Client: The target is the ferritin-like metal-binding protein YciE from Roseobacteraceae.

Target sequence: MKVNDFQDLYIAELSELRSVEAQMADHLGALATQATNTSLADAITAHRNATENHRDRIDTLLQGHGATAGDSHDDASMHAILAETDKWAEMIDDSNLRDAGLIASLQRMEHYEIAVLGTLASWASKLGYDHDATVLSGILEDDKVCDARLTQIAQNGIDTKLH

Starting binder: MSDAEIFEKLLARAEGIMEAILTQPENADQYVFNLRAALRKVARHIREIEDPGMRARFRRRLRDAVEDFLARLEDEDVARRVREAYEEAVA

Predicted starting complex, target first:
């Protein structure tokens, strides 16, 4: 169905966000096994668990609009970011360089997610979907915390070993 | 998409919200707000259909869906609000 009004745009983009979270959740387990730095592997595993929770909360929001995951299509942007992440991880043999590349890719995922969530939380408020806005803002804060943790791991243990 | 395909999609969305009210009653306030918007869309689509026979059939289907839902709903305040939303949409 074509997007004909603001409500349809919001629901369509919320369905896209569900795809973003689902693709990340499915992929982060494998990425955790590619990390050599223990703090990074732990952070990726924790983020996978959070992302699964976020996916489920977005499913609940979609149910509140009479929409389901079956109504969505896969987000092409996250698919491409994940493909690039895998490509670089396979091209880098040195474990410190590979961990640095993983962090860069993970932060790109986080910032894409943060941009989408910020827009949807704002649109939810404008449409009167206050419960949605509260849930989406909470997910947004979780992602900002994850992004900050990745920066600390990079600065404290990985970037100092690059040469 | 045909008028009938659009009606079925819009009705299914309204019915999905009704089901969410039953399964997630803690969110009923938000879901009644969502349902009001969905019912307005179904009713607007029906009014824009050129064929009077199709309009009458779809009006009956919408009414039946809402009445069937109201019969399943135990919370009298939520039921009153849903009925008001339906009546406003079809007015």
């Amino acid at each position: 169905m074509k997007v004909n009004d603001f409500q349809d745009l919001y629901i369509a983009e919320l369905s896209e966000l569900r795809s973003v979270e689902a693709q990340m959740a499915d992929h982060l387990g494998a990425l955790a096994t590619q990390a050599t730095n223990t703090s990074l592997a732990d952070a990726i595993t924790a983020h996978r668990n959070a992302t699964e929770n976020h996916r489920d909360r977005i499913d609940t929001l979609l149910q509140g609009h009479g929409a389901t995951a079956g109504d969505s299509h896969d987000d092409a942007s996250m698919h491409a970011i994940l493909a690039e992440t895998d490509k670089w991880a396979e091209m880098i043999d040195d474990s410190n360089l590979r961990d640095a590349g993983l962090i860069a890719s993970l932060q790109r995922m986080e910032h894409y997610e943060i941009a989408v969530l910020g827009t949807l939380a704002s649109w939810a408020s404008k449409l009167g979907y206050d419960h949605d806005a509260t849930v989406l803002s909470g997910i947004l804060e979780d992602d900002k915390v994850c992004d900050a943790r990745l920066t600390q791991i990079a600065q404290n243990g990985i970037d100092t070993k690059l040469h | 998409m045909s008028d009938a395909e659009i009606f079925e999609k819009l009705l299914a969305r309204a019915e999905g919200i009704m089901e969410a009210i039953l399964t997630q009653p803690e969110n009923a306030d938000q879901y009644v707000f969502n349902l009001r918007a969905a019912l307005r869309k179904v009713a607007r689509h029906i009014r824009e259909i050129e064929d009077p026979g199709m309009r009458a059939r779809f009006r009956r289907r919408l009414r039946d869906a809402v009445e069937d839902f109201l019969a399943r709903l135990e919370d009298e305040d939520v039921a009153r609000r849903v009925r008001e939303a339906y009546e406003e949409a079809v007015a």

Consultant: Every structure and outcome here is a computed prediction, with no laboratory measurement behind it.

Client: The binder's Arg13 rests against the target's Ile11 and Gly66, while Ala20 grazes its Gln63 and Gly64. Do Arg13Gly and Ala20Gly make the association less stable?

Consultant: Yes, much less stable in the prediction. No reliable bound arrangement emerges. Glycines remove contact surface and probably loosen the first helix.

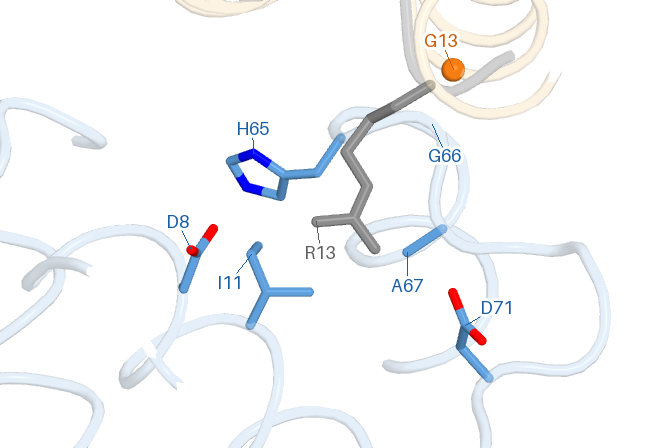
Arg13Gly near the target's Ile11 and Gly66, with the old side chain gray, the new one orange and target residues blue. Only one of the repeated predictions is pictured each time, with dashes for its possible hydrogen bonds; the discussion ignores those that don't recur across predictions.

Client: The binder's Lys41 forms salt bridges with the target's Asp5 and Asp8 and hydrogen-bonds to Gln7. What's the verdict on Arg13Ile with Lys41Arg?

Consultant: Unfavourable, with far weaker predicted binding. Ile13 only brushes the target's His65 and Gly66, and Arg41 retains just the Asp8 bridge. Keeping the charge at 41 may not preserve the geometry, though either mutation could be responsible.

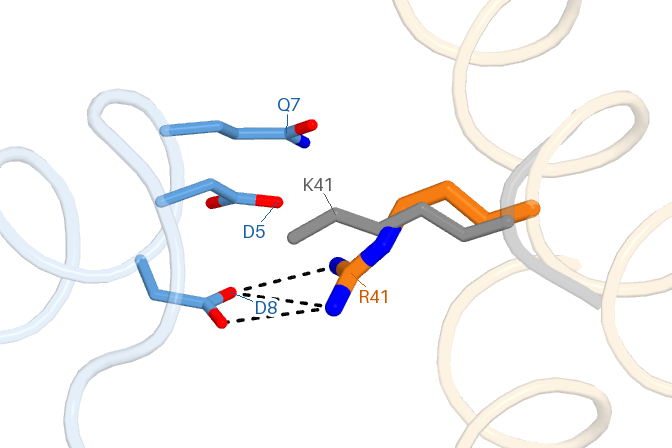
Lys41Arg beside the target's Asp5, Gln7 and Asp8.

Client: If we introduced Arg13Glu and Ala20Gly, at those same first-helix contacts, should we expect improvement?

Consultant: No, expect a steep decline. Both new residues scarcely reach the target, and Lys41 loses its hydrogen bond. Glutamate probably suits the neighbourhood of the target's Asp8 and Asp71 poorly.

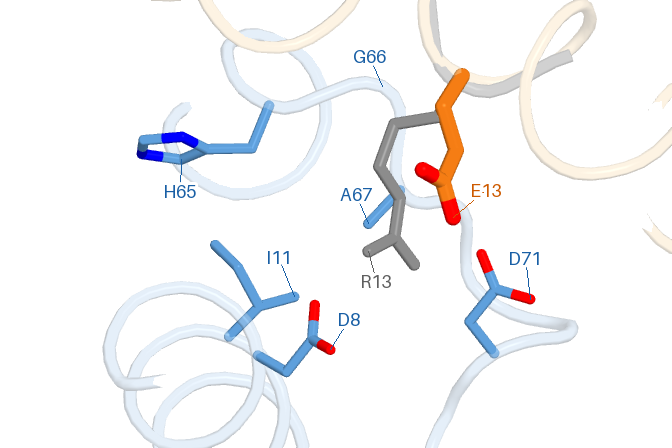
Arg13Glu near the target's Asp8, Ile11 and Asp71.

Client: The binder's Ile17 lies against the target's His65, and Asn27 skims its His131. Would Arg13Met, Ile17Val and Asn27Gln leave binding unaffected?

Consultant: Yes, essentially unaffected in the model, so we keep the starting design. Met13 meets the target's Gly66, Val17 keeps His65, and the longer Gln27 hydrogen-bonds to His131. That gain may offset losing Ile11 and Lys41's hydrogen bond.

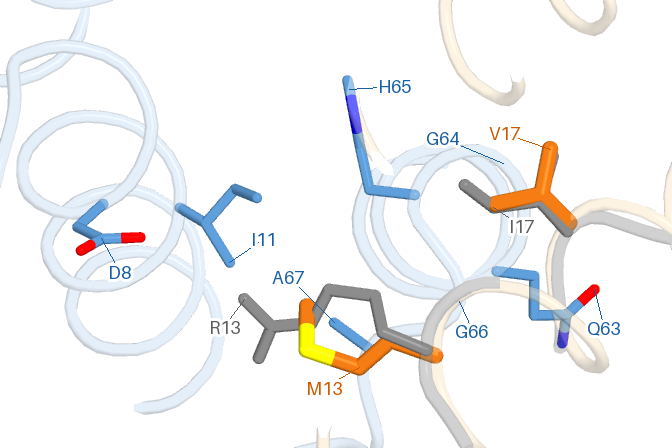
Arg13Met and Ile17Val near the target's Ile11, His65 and Gly66.

Client: Take Arg13Met with Lys41Glu, replacing the residues facing the target's Ile11 and its aspartate pair. Is that a stronger binder or a weaker one?

Consultant: A far weaker one, by prediction, with no dependable placement. Met13 was tolerated in the previous step, so suspicion falls on Glu41, which should repel those aspartates.

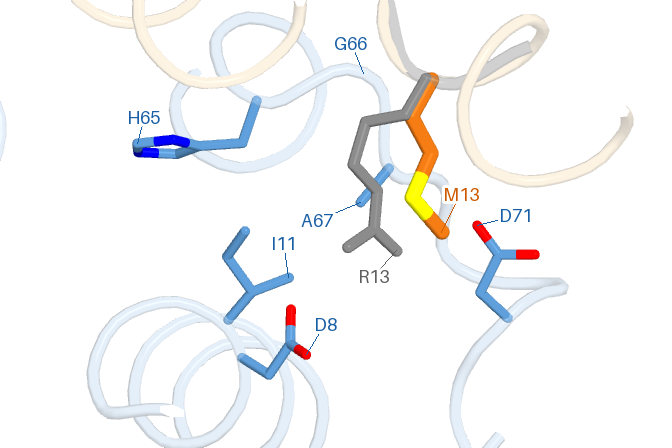
Arg13Met, overlaid on the earlier design's pose, near the target's Ile11 and Gly66.

Client: The binder's Asn34 hydrogen-bonds to the backbone of the target's Gly64 and touches Tyr129. Does Asn34Met, with Lys41Gly at the aspartate pair, destabilise the association?

Consultant: Yes, severely, according to the model, which cannot settle on a complex. The likely cause is removing two polar anchors from the second helix together.

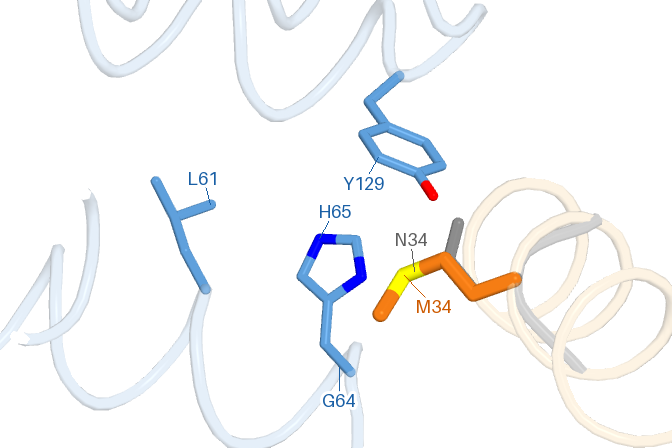
Asn34Met, overlaid on the earlier design's pose, near the target's Gly64 and Tyr129.

Client: The binder's loop residue Gln24 hydrogen-bonds to the target's Gln63, and Tyr31 sits against its Gly64. What's the verdict on Gln24Met and Tyr31Phe?

Consultant: Favourable: predicted binding improves, and this becomes the working design. Both new residues press against the target's Thr60, and Phe31 keeps Gly64. Nonpolar groups plausibly suit threonine's methyl and the exposed surface at glycine. The binder's Lys9 also gains a salt bridge to the target's Asp8, although Gln30 loses some contacts.

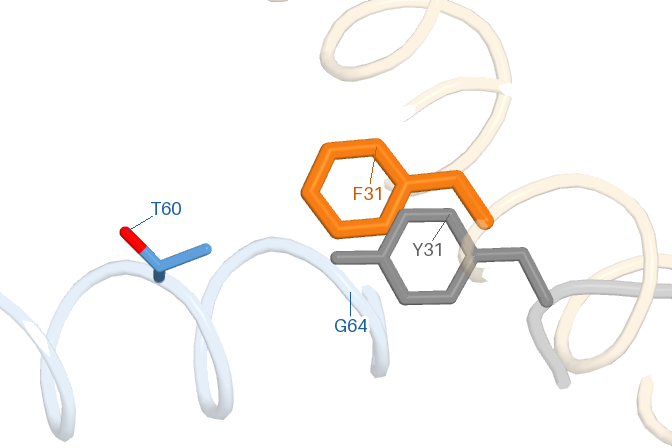
Tyr31Phe beside the target's Thr60 and Gly64.

Client: Phe31 and Asn34 both meet the target's Gly64. With Phe31Thr and Asn34Gln, should we expect improvement?

Consultant: No, expect a large decline, with no trustworthy bound structure. Threonine probably cannot cover what the ring did, and glutamine may be too long for the backbone hydrogen bond.

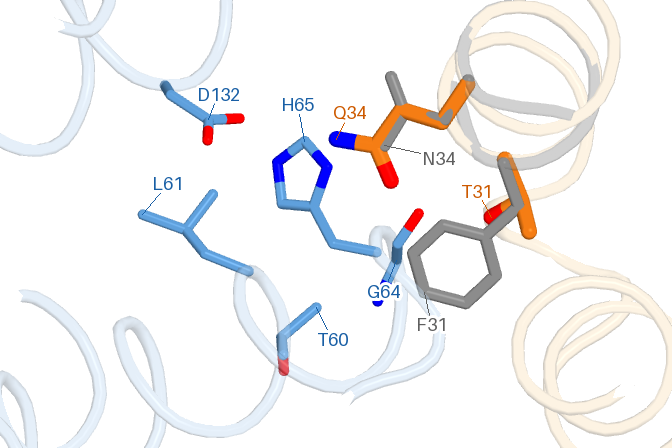
Asn34Gln and Phe31Thr, overlaid on the earlier design's pose, near the target's Thr60 and Gly64.

Client: Phe31 covers the target's Thr60 and Gly64, while Phe33 only grazes its Gly128. Would Phe31Tyr and Phe33Leu leave binding unaffected?

Consultant: No, predicted binding drops sharply. Tyr31 trades packing on the target's Thr60 for a hydrogen bond to its backbone, Leu33 makes no lasting contact, and Ile17 loses the target's Gly64. The hydroxyl may disturb a close nonpolar fit, but its effect isn't isolated.

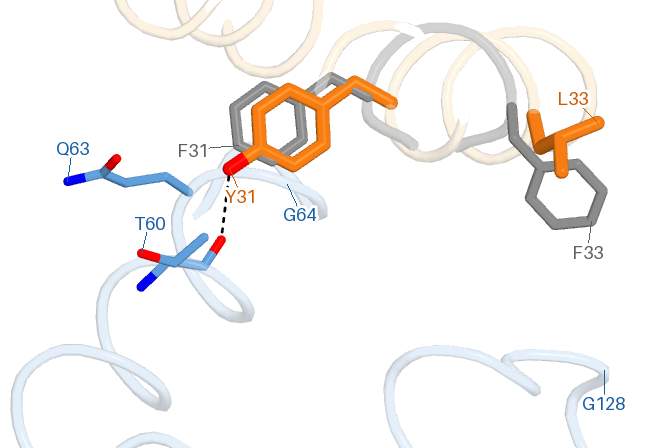
Phe31Tyr and Phe33Leu with the target's Thr60, Gly64 and Gly128.

Client: Ile17 touches the target's Gly64 and His65, whereas the binder's Glu15 and Ala37 have no stable partner there. Do Glu15Lys, Ile17Thr and Ala37His give a stronger binder or a weaker one?

Consultant: A stronger one, as predicted, and all three enter the working design. Thr17 hydrogen-bonds to the target backbone at Gly64 and Gly66, His37 packs against and hydrogen-bonds to its Tyr129, and Lys15 stays out of contact. Glycines leave backbone accessible, which probably suits a short hydroxyl-bearing side chain.

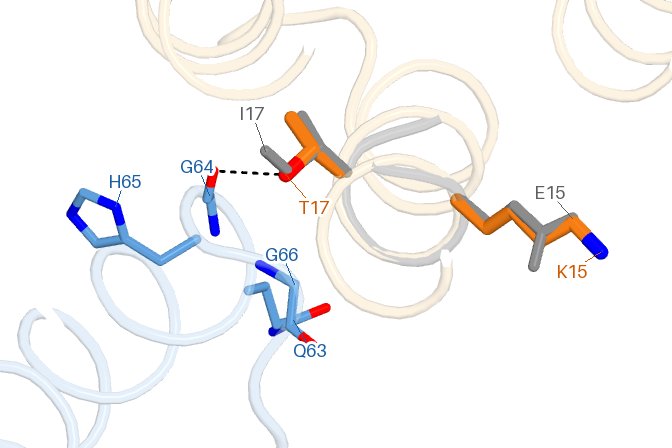
Ile17Thr and Glu15Lys, with the target's Gly64, His65 and Gly66.

Client: Thr17 holds that backbone, Met24 meets the target's Thr60, and Gln30 its His131. Do Thr17Arg, Met24Ser and Gln30His make the association less stable?

Consultant: Yes, far less stable by prediction, and the binder's position becomes uncertain. Arginine may crowd the snug site at 17, while serine offers little packing surface.

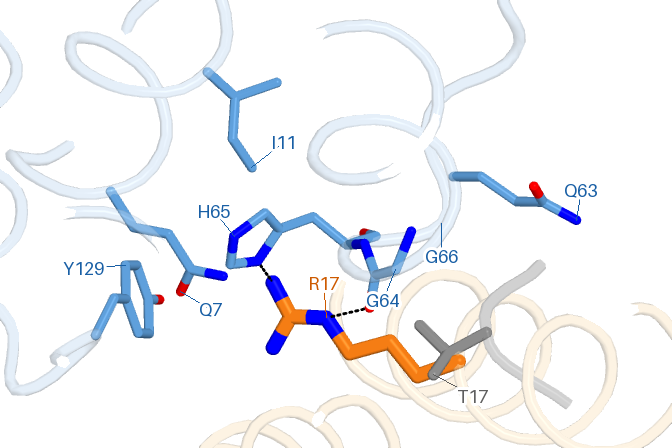
Thr17Arg near the target's Gly64, His65 and Gly66.

Client: Phe33 brushes the target's Gly128, and Val42 has no steady contact with the target. What's the verdict on Phe33Lys and Val42Ile?

Consultant: Favourable: modelled binding improves, and both join the working design. Neither new residue consistently touches the target, so direct contacts don't explain it. Elsewhere, Met24 gains the target's Gln63, and Arg13 hydrogen-bonds to its Gln7 in place of Lys41, perhaps reflecting a small repositioning.

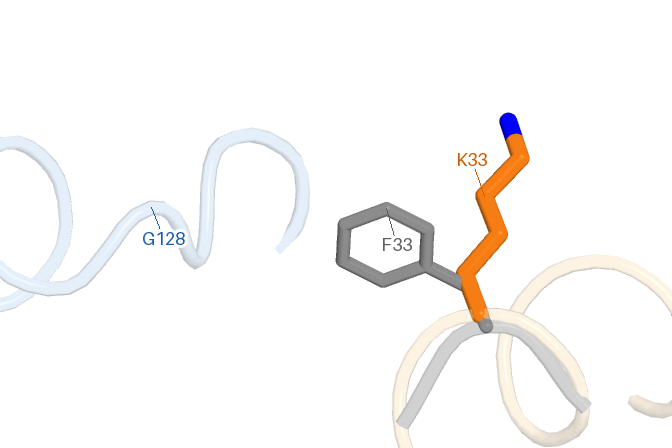
Phe33Lys near the target's Gly128.

Client: Lys9 pairs with the target's Asp8, Leu10 skims its Gln7, and Met24 spans Thr60 and Gln63. Should we expect improvement from Lys9Glu, Leu10Ala and Met24Gly?

Consultant: No, expect a decline. Glu9 puts a negative charge beside the target's Asp8, Ala10 and Gly24 lose contact, and Arg13's hydrogen bond goes. Repulsion and lost packing probably both contribute.

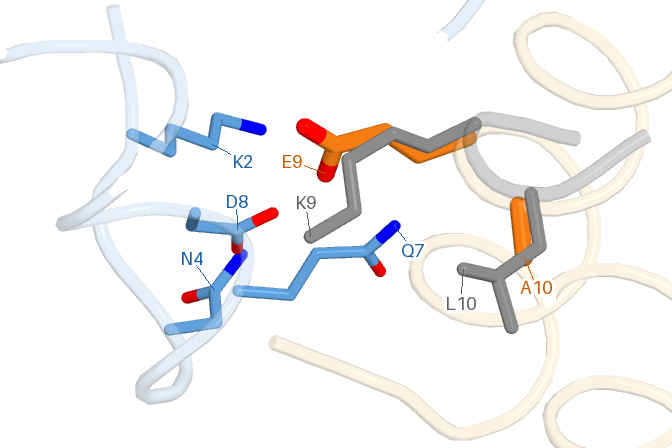
Lys9Glu and Leu10Ala near the target's Gln7 and Asp8.

Client: Besides Lys9's salt bridge, Asn27 grazes the target's Thr60 and Gln30 leans on its His131. Would Lys9Phe, Asn27Glu and Gln30Phe leave binding unaffected?

Consultant: No, predicted binding falls steeply, leaving no convincing complex. Phenylalanine cannot form the salt bridge, which may matter, but the three effects can't be separated.

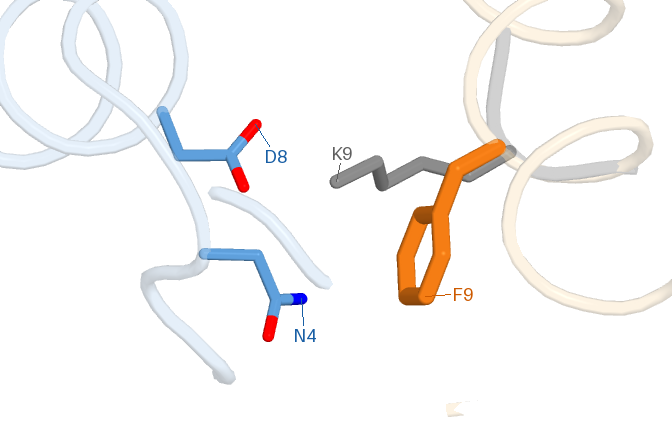
Lys9Phe, overlaid on the earlier design's pose, near the target's Asn4 and Asp8.

Client: Ala20 and Met24 both contact the target's Gln63, and Gln30 its His131. Do Ala20Ser, Met24His and Gln30Lys give a stronger binder or a weaker one?

Consultant: A much weaker one, the model predicts. Ser20 adds a hydrogen bond to the backbone of the target's Gln63 and Lys30 keeps His131, but His24 loses Thr60 and hardly reaches Gln63. The new bond may not repay the lost methionine packing.

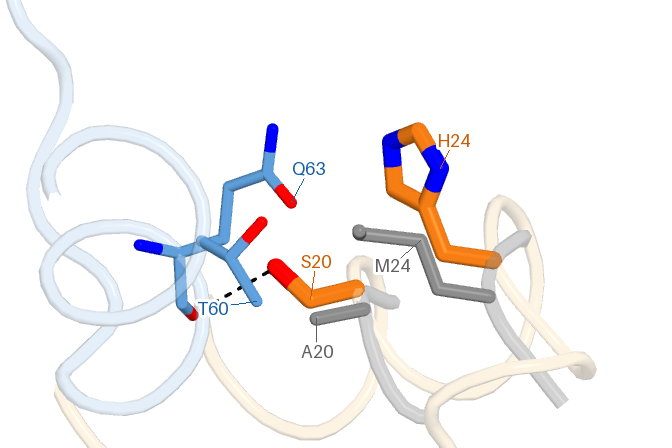
Ala20Ser and Met24His beside the target's Thr60 and Gln63.

Client: Which design is best overall?

Consultant: The one carrying Glu15Lys, Ile17Thr, Gln24Met, Tyr31Phe, Phe33Lys, Ala37His and Val42Ile. It has a confidently modelled interface and far better predicted binding than the start.

Final binder: MSDAEIFEKLLARAKGTMEAILTMPENADQFVKNLRHALRKIARHIREIEDPGMRARFRRRLRDAVEDFLARLEDEDVARRVREAYEEAVA

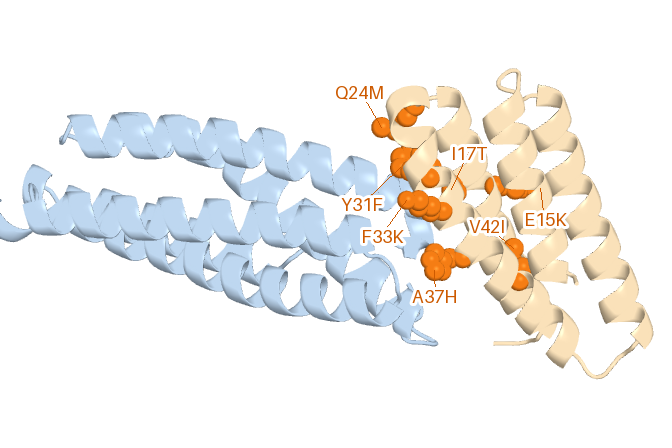
The final complex, with the target pale blue, the binder pale orange and side chains differing from the start as orange spheres.

Client: What does this target want from a binder?

Consultant: The predictions favour positive side chains at binder positions 9, 13 and 41, facing the target's Asp5, Asp8 and Asp71, although methionine at 13 was tolerated in one combination. They favour nonpolar Met24 and Phe31 over the target's Thr60, and short polar Thr17 and Asn34 bonding to its backbone around Gly64. His37 and Gln30 add contacts with the target's Tyr129 and His131.

They disfavour acidic residues at 9, 13 or 41, glycine at contact positions, a long side chain at 17, and small or polar replacements at 24 and 31. Since mutations came in groups, each single-position preference remains an inference.